Side-chain swaps in a minibinder against a HIT domain-containing protein

The target is a HIT domain-containing protein from the Terrabacteria group, and the sequence used may be just one domain of it.

Target sequence: MESESPGERPDCLACGLAAGTVPLLGGTLLRSPHWTVEHCVGPLGVGTLIVKPLRHITGVHELGVEEGAELGPLLTRVTTAVRTAVGDECEQVYVCLWSHAGRVPGHIHFVVQPARTSDIDRHGGAYGPGLQGALFAEGAEPETAAVEEFCGRVRRALGAG

The starting design, a 94-residue helical minibinder: RESFAEIFRRARRAVPGLSDAELLATAQEAWALLVYKVDEMDEDDLDALVELFQAVAERPEARDFLRRHRIFSDYLGMGSRNRRRVLDRVLAGD

Here is the predicted structure of the unmutated complex.
């Protein structure tokens, strides 16, 4: 009865990025049958990636069996690639979902964010949600060349594995 | 101790004398205070912040900064009701 096609929500940023109607710095890094991976659009630092379903859903509980089955292996592969692309200063890779339909538009997406020693030190030892908030509050969008170079490293890491 | 409203109104009075770069930096600094301190701001503080942002948003670079951060806040799940209320009032004509 009710059925929704990927990318059909014209006022959803996530759908627009997935459909290619909104420009995407760094391009698509990985696409599975049900998921897409891209560099984060916004001020969360170079190397923060987004893993999101192609379908517009607003809760993790809405994932179908095939969507859910892809997620674990995908997150492992993506976090490994981010750790490799960042290198020695990567203390941790956070995987977070803060999508909250009803308060903000809620196409779910996992934020895959490296926690670098340099960022932690710059923000007084902040980590976890504190570090994420500190980077967001700086408001500085990552430089185009840095994002493209990082995305190249991620693609090489994904290809090697 | 100076209230957030006093800080924002002082910054607003300085806006006419700022270069475009200084004005963008002002917008970024005010944004950071909103992100970090929204739970400490009362309605008069938020009203003063709207006034500051309206003044800086008359220049396109600062307006674009605020527009993008409204969008990013929603997309990244970093939103808050008060941050959205402030930005919606500033960007009402967009």
């Amino acid at each position: 009865m009710e059925s929704e096609s990927p990318g059909e929500r014209p006022d959803c940023l996530a759908c627009g990025l997935a459909a290619g109607t909104v420009p995407l710095l760094g391009g698509t890094l990985l696409r599975s049958p049900h998921w897409t991976v891209e560099h984060c659009v916004g001020p969360l630092g170079v190397g923060t990636l987004i893993v999101k379903p192609l379908r517009h859903i607003t809760g993790v509980h809405e994932l179908g069996v095939e969507e859910g089955a892809e997620l674990g292996p995908l997150l492992t592969r993506v976090t490994t690639a981010v750790r490799t692309a960042v290198g020695d200063e990567c203390e941790q890779v956070y995987v977070c979902l803060w999508s909250h339909a009803g308060r903000v538009p809620g196409h779910i997406h996992f934020v895959v964010q490296p926690a670098r020693t340099s960022d932690i030190d710059r923000h007084g030892g902040a980590y976890g949600p504190g570090l994420q908030g500190a980077l967001f509050a700086e408001g500085a969008e990552p430089e185009t060349a840095a994002v493209e170079e990082f995305c190249g490293r991620v693609r090489r890491a994904l290809g090697a594995g | 101790r100076e209230s957030f409203a006093e800080i924002f109104r002082r910054a607003r009075r300085a806006v006419p004398g700022l270069s475009d770069a200084e004005l963008l930096a002002t917008a970024q600094e005010a944004w950071a205070l909103l992100v970090y301190k929204v739970d400490e701001m009362d309605e008069d503080d938020l009203d003063a912040l709207v006034e500051l942002f309206q003044a800086v948003a008359e220049r396109p670079e600062a307006r674009d900064f605020l527009r993008r951060h409204r969008i990013f806040s929603d997309y990244l799940g970093m939103g808050s009701r008060n941050r959205r209320r402030v930005l919606d009032r500033v960007l009402a004509g967009d």

The site on the target takes in a helix spanning Gln132 to Glu138, the following loop through Glu141, and another loop from Cys40 to Leu44. Leu13, Ala14 and several loop residues from Trp98 to His109 also line it.

Every statement about binding here rests on computed structures and outcomes, with no experiment behind it. Each round makes one or two swaps in the binder and is compared with the baseline, the best design so far.

Round 1. Tryptophan 31 to leucine, with aspartate 74 to leucine, has a negative predicted effect. Neither this variant nor the start can be placed reliably on the target, so no contacts are available to explain it. The start remains the baseline.

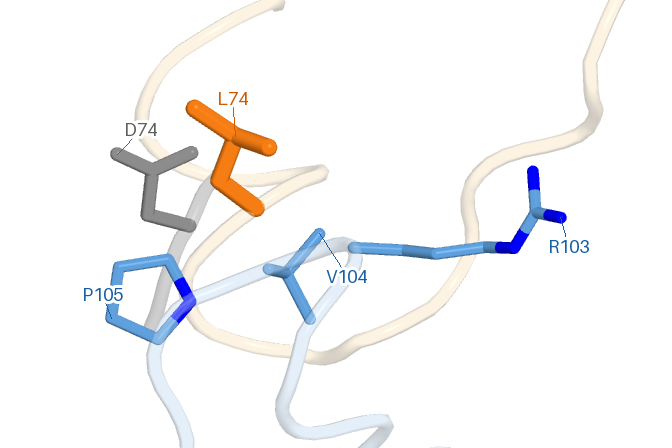
Aspartate 74 to leucine near target Arg103, Val104 and Pro105, with the old side chain gray, the new one orange and target residues blue. Throughout, dashed lines are the polar contacts of just the one model drawn; the discussion ignores those that don't recur across predictions.

Round 2. Phenylalanine 72 to tyrosine and methionine 78 to tryptophan are expected to give a stronger binder, and both are carried forward. The design now takes a defined position. Tyr72 lies against target Val41, Gly42, Pro43 and Glu141 and hydrogen-bonds to the glutamate, which a phenylalanine side chain cannot do. Trp78 contacts target Trp98, Gln132, Gly133 and Phe136. Either swap could account for the gain.

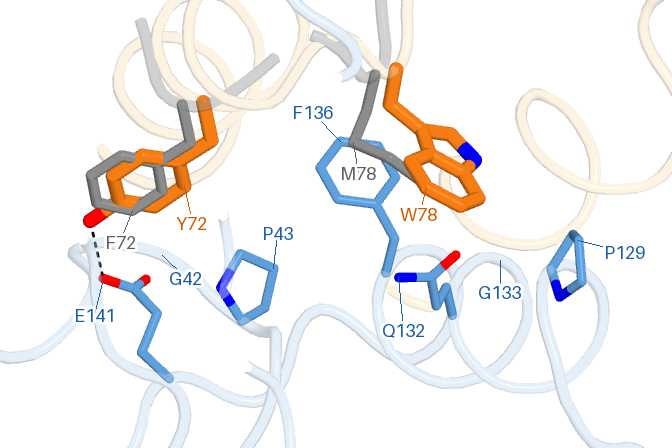
Phenylalanine 72 to tyrosine and methionine 78 to tryptophan, with target Pro43, Gln132, Phe136 and Glu141.

Round 3. For tryptophan 31 to leucine with glycine 77 to methionine, the predicted effect is strongly negative, and the placement becomes uncertain again. In the baseline, Trp31 rests on target Phe136 and Ala137 and hydrogen-bonds to the Phe136 backbone, while Gly77 grazes target Trp98. Leucine lacks the indole's donor and methionine may crowd the site, but the two effects cannot be separated.

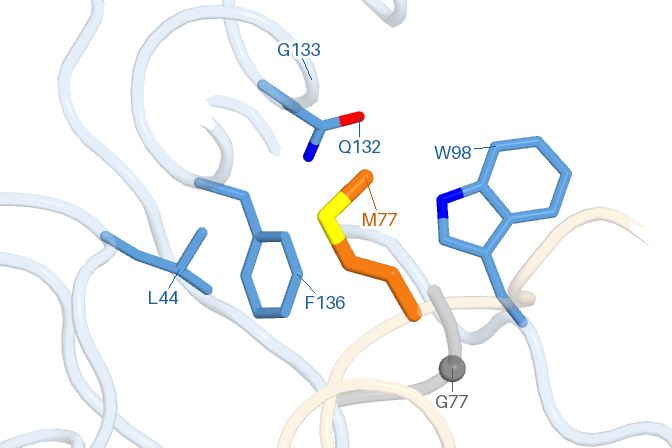
Glycine 77 to methionine, with target Leu44, Trp98 and Phe136.

Round 4. Phenylalanine 65 to aspartate is expected to make a much weaker binder, with no dependable placement. Phe65 only brushes target Gly139, so its contacts explain little. A charge in place of the ring may instead disturb the binder's own packing around helix 4.

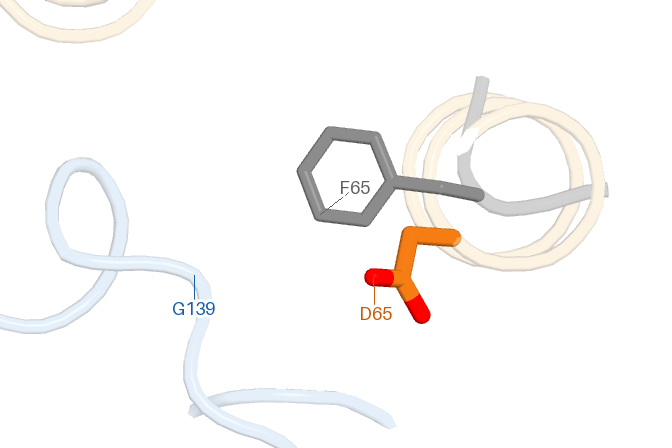
Phenylalanine 65 to aspartate beside target Gly139.

Round 5. Histidine 69 to asparagine has a large negative predicted effect. His69 sits against target Pro43, Gly139 and Glu141 and hydrogen-bonds to the Gly139 backbone, whereas the variant has no clear binding mode. Asparagine can also form hydrogen bonds, which suggests that the ring's shape and reach matter.

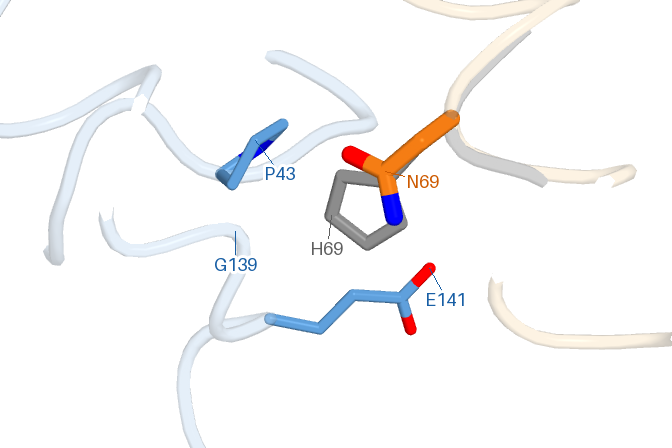
Histidine 69 to asparagine, with target Pro43, Gly139 and Glu141.

Round 6. With arginine 1 to glycine and tryptophan 78 back to methionine, the predicted effect is positive, and this becomes the baseline. Binder position 1 makes no lasting target contact either way. Met78 keeps target Gln132 and Phe136 but gives up Trp98 and Gly133, while binder Arg84 picks up target Arg103. The larger ring appears unnecessary, which points to Tyr72 as the likelier contributor in round 2.

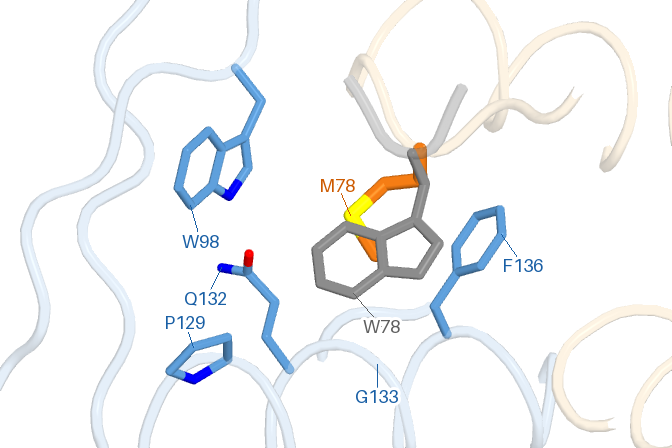
Tryptophan 78 to methionine, with target Trp98, Gln132 and Phe136.

Round 7. Glutamine 28 to arginine plus tyrosine 36 to arginine is expected to yield a stronger binder, and both swaps stay. Gln28 had no steady partner, but the longer Arg28 hydrogen-bonds to the backbone of target Gly139. Arg36 retains the tyrosine's contact with target Ala137 and drops Ala134. The binder also loses the Trp31 hydrogen bond and the Arg84 contact. The new bond may outweigh these losses, though neither swap is tested alone.

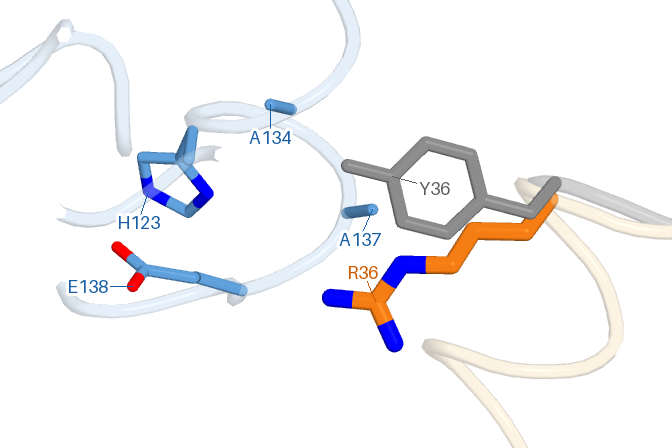
Tyrosine 36 to arginine, with target Ala134, Ala137 and Glu138.

Round 8. The predicted effect of arginine 36 to phenylalanine with serine 73 to alanine is strongly negative. Phe36 covers more of the target helix, adding Gly133 and Ala134 to Ala137, and Ala73 skims target Phe136 as the serine does. Binder Met78 lets go of target Gln132, but the contacts do not readily explain so large a drop.

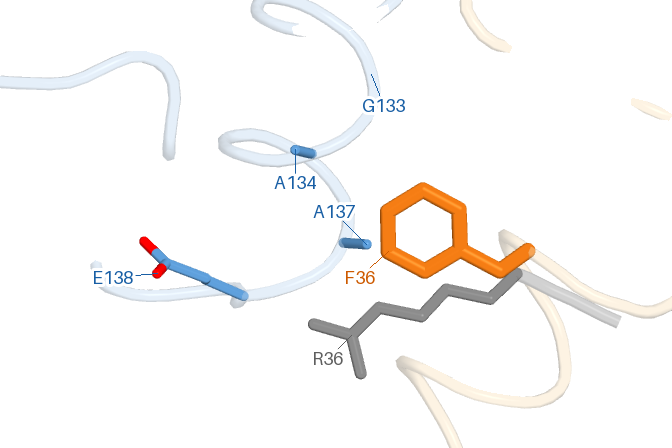
Arginine 36 to phenylalanine, with target Gly133, Ala134 and Ala137.

Round 9. Tyrosine 75 to proline is expected to produce a far weaker binder, one that cannot be placed with confidence. Tyr75 nestles among target Leu13, Ala14, Val41 and His109, and its backbone hydrogen-bonds to that histidine. Proline removes the aromatic ring and probably distorts helix 4 too.

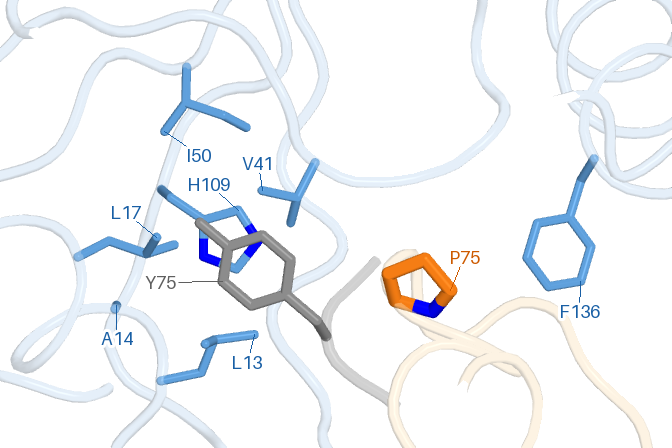
Tyrosine 75 to proline, laid onto the earlier design's pose, with target Leu13, Ala14, Val41 and His109.

Round 10. Alanine 32 to phenylalanine and tyrosine 72 to methionine together have a large negative predicted effect. Met72 still meets target Val41 through Pro43, but loses both packing and the hydrogen bond with Glu141. Binder His69 and Tyr75 also slip from target Glu141 and Val41, respectively. Extra contact along the target helix, including binder Phe32 on Ala137, apparently does not compensate.

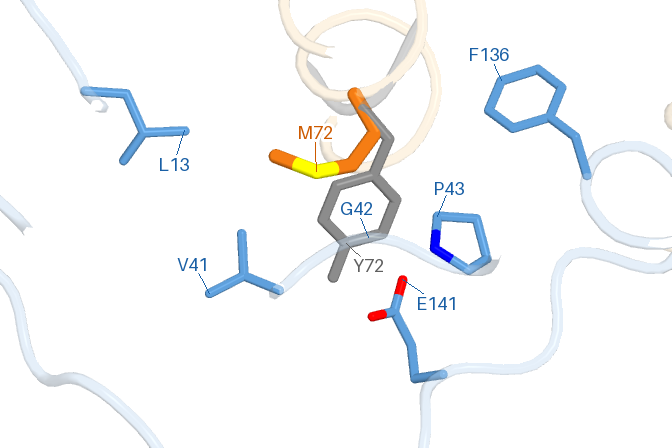
Tyrosine 72 to methionine, with target Val41, Gly42, Pro43 and Glu141.

Round 11. After leucine 76 to lysine and arginine 81 to methionine, the design is expected to be a much weaker binder. Leu76 bridges target Leu44 and Phe136, while the lysine keeps Leu44 and trades Phe136 for Cys40. Met81 replaces a like-charge approach to target Arg103 with packing, and binder Arg84 gains a hydrogen bond to that residue's backbone. Those changes look helpful, so the likelier cost is a charged lysine in a nonpolar spot, although the pair does not isolate it.

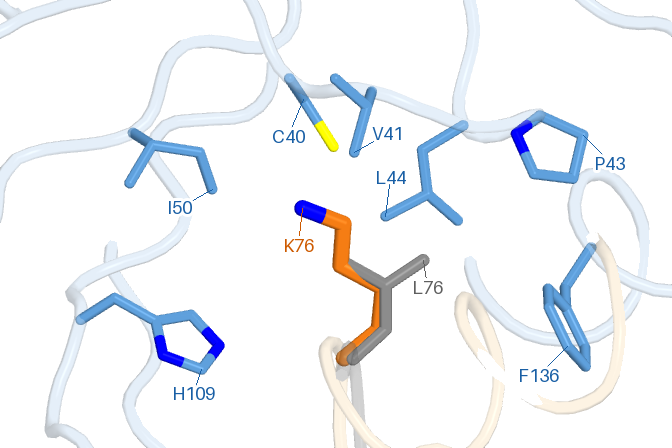
Leucine 76 to lysine, with target Cys40, Leu44 and Phe136.

Round 12. Tyrosine 72 to glutamate, with serine 73 to asparagine, has a strongly negative predicted effect and leaves the placement unresolved. Glutamate removes the ring from the target's Val41 to Pro43 stretch and would bring a negative charge near its Glu141. That is a plausible cause, but the asparagine may contribute.

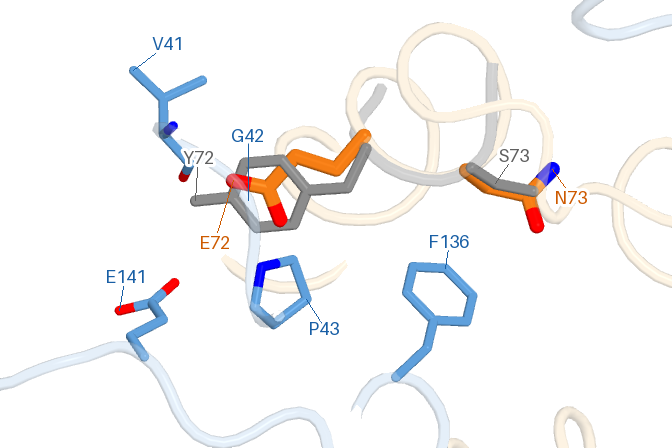
Tyrosine 72 to glutamate and serine 73 to asparagine, with target Pro43, Phe136 and Glu141.

Round 13. Serine 73 to methionine is expected to give a stronger binder and joins the baseline. Like serine, Met73 only grazes target Phe136. The difference appears at binder Trp31, which now hydrogen-bonds to the backbones of target Phe136 and Ala137 and presses against Ala137. The benefit therefore seems indirect, perhaps because the longer side chain helps seat the tryptophan.

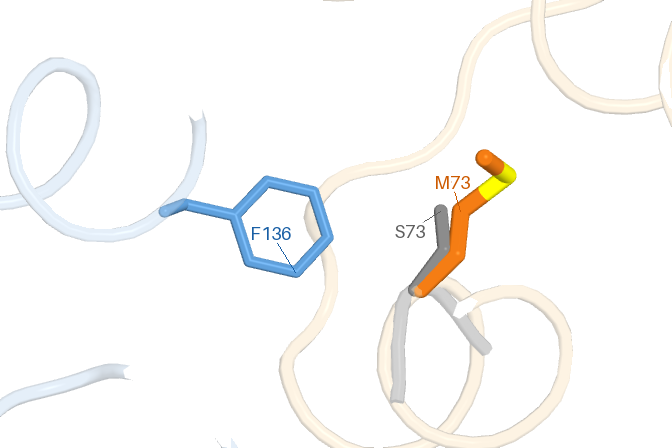
Serine 73 to methionine beside target Phe136.

Round 14. For aspartate 74 to tyrosine with methionine 78 to histidine, the predicted effect is strongly negative. Tyr74 loses the aspartate's contact with target Val104. His78 keeps target Gln132 and Phe136, though a polar ring may suit them less well. Binder Ala32, Tyr72 and Met73 gain packing on the target helix, but Trp31 loses its hydrogen bond to target Ala137. Either swap could be responsible.

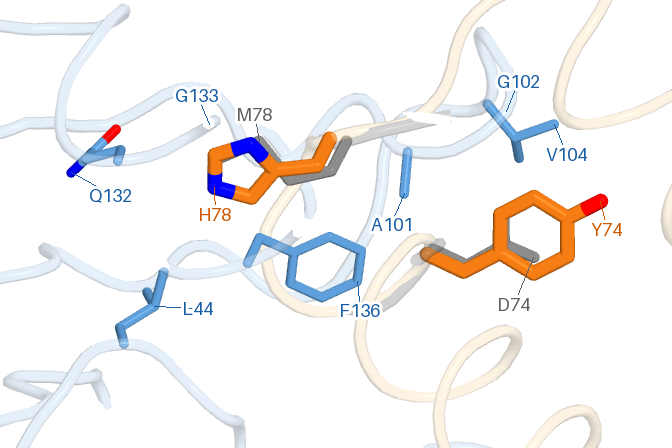
Aspartate 74 to tyrosine and methionine 78 to histidine, with target Val104, Gln132 and Phe136.

Round 15. Aspartate 74 to isoleucine is expected to make a weaker binder. Ile74 still touches target Val104, but despite some new packing elsewhere, binder Trp31 loses target Ala137 and binder Met78 loses target Gln132. Every variant replacing Asp74 has fared worse, suggesting that a small polar or acidic residue suits this position, although only this round isolates it.

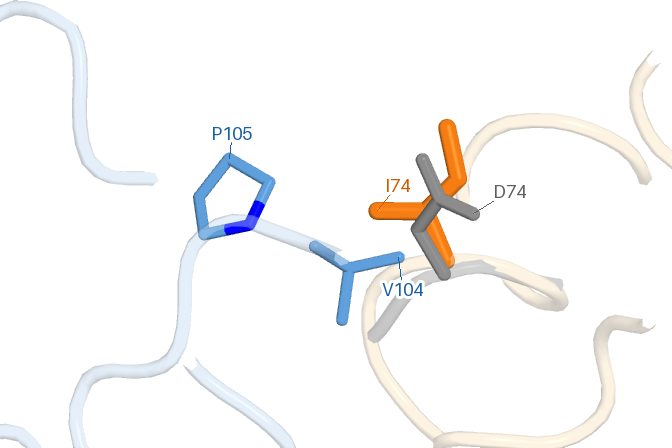
Aspartate 74 to isoleucine, with target Val104 and Pro105.

Round 16. Arginine 28 to tyrosine plus tyrosine 72 to valine has a large negative predicted effect. Tyr28 touches target Gly139 without the arginine's hydrogen bond, and the short Val72 reaches target Val41 and Gly42 but neither Pro43 nor Glu141. Binder Trp31 also loses its bond to target Ala137. Both swaps remove polar anchors, so both may share the cost.

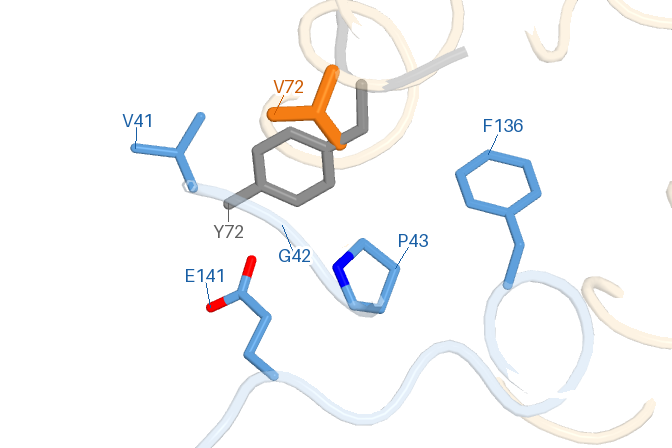
Tyrosine 72 to valine, with target Val41, Gly42, Pro43 and Glu141.

Round 17. Arginine 36 to leucine leaves predicted binding essentially unchanged, and the baseline keeps arginine. Both side chains lie against target Ala137, which binder Ala32 also contacts in the variant. The positive charge seems dispensable, with an aliphatic chain doing about as well.

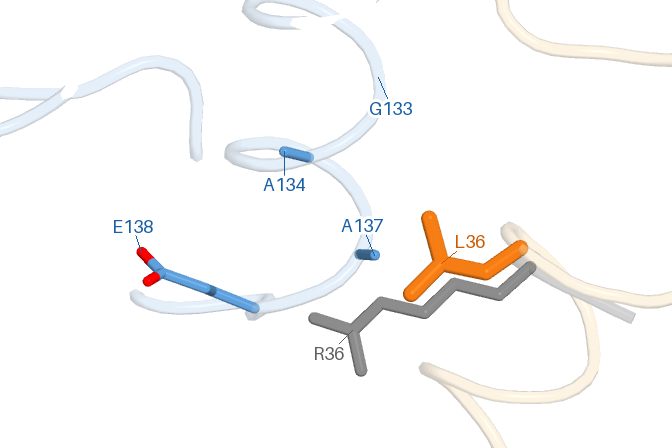
Arginine 36 to leucine, with target Ala134, Ala137 and Glu138.

The best design overall is the one from round 13, which is confidently placed and expected to be a far stronger binder than the start. It carries arginine 1 to glycine, glutamine 28 to arginine, tyrosine 36 to arginine, phenylalanine 72 to tyrosine and serine 73 to methionine.

Final sequence: GESFAEIFRRARRAVPGLSDAELLATAREAWALLVRKVDEMDEDDLDALVELFQAVAERPEARDFLRRHRIYMDYLGMGSRNRRRVLDRVLAGD

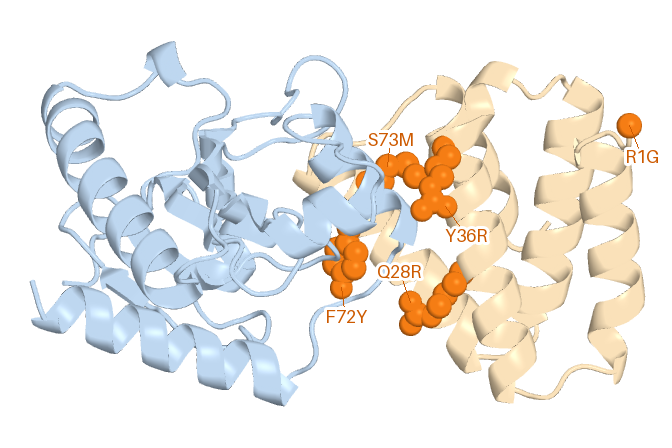
The final complex, with the target pale blue, the binder pale orange and side chains that differ from the start as orange spheres.

The predictions favor an interface carried by binder helices 2 and 4. On helix 4, they favor rings that combine packing with hydrogen bonding: His69 at target Pro43 and Gly139, and Tyr72 between the target's Val41 to Pro43 stretch and Glu141, which also forms a salt bridge with binder Arg68. An aromatic Tyr75 suits the patch around target Leu13 and His109, and a small Asp74 sits by target Val104. Nonpolar side chains at binder positions 73, 76 and 78 gather around target Phe136.

On helix 2, the models favor the donors Arg28 and Trp31, which reach the target backbone at Gly139 and at Phe136 and Ala137, respectively. Binder Val35 adds nonpolar packing on the target helix, and position 36 accepts arginine or leucine.

The predictions argue against aspartate at binder position 65, asparagine at 69, isoleucine at 74 and proline at 75. On the less certain evidence of paired swaps, they also argue against replacing Trp31 or Tyr72, or putting a charge at 76. Extra contact alone is a poor guide, since several variants gain packing while losing hydrogen bonds and are expected to be weaker binders.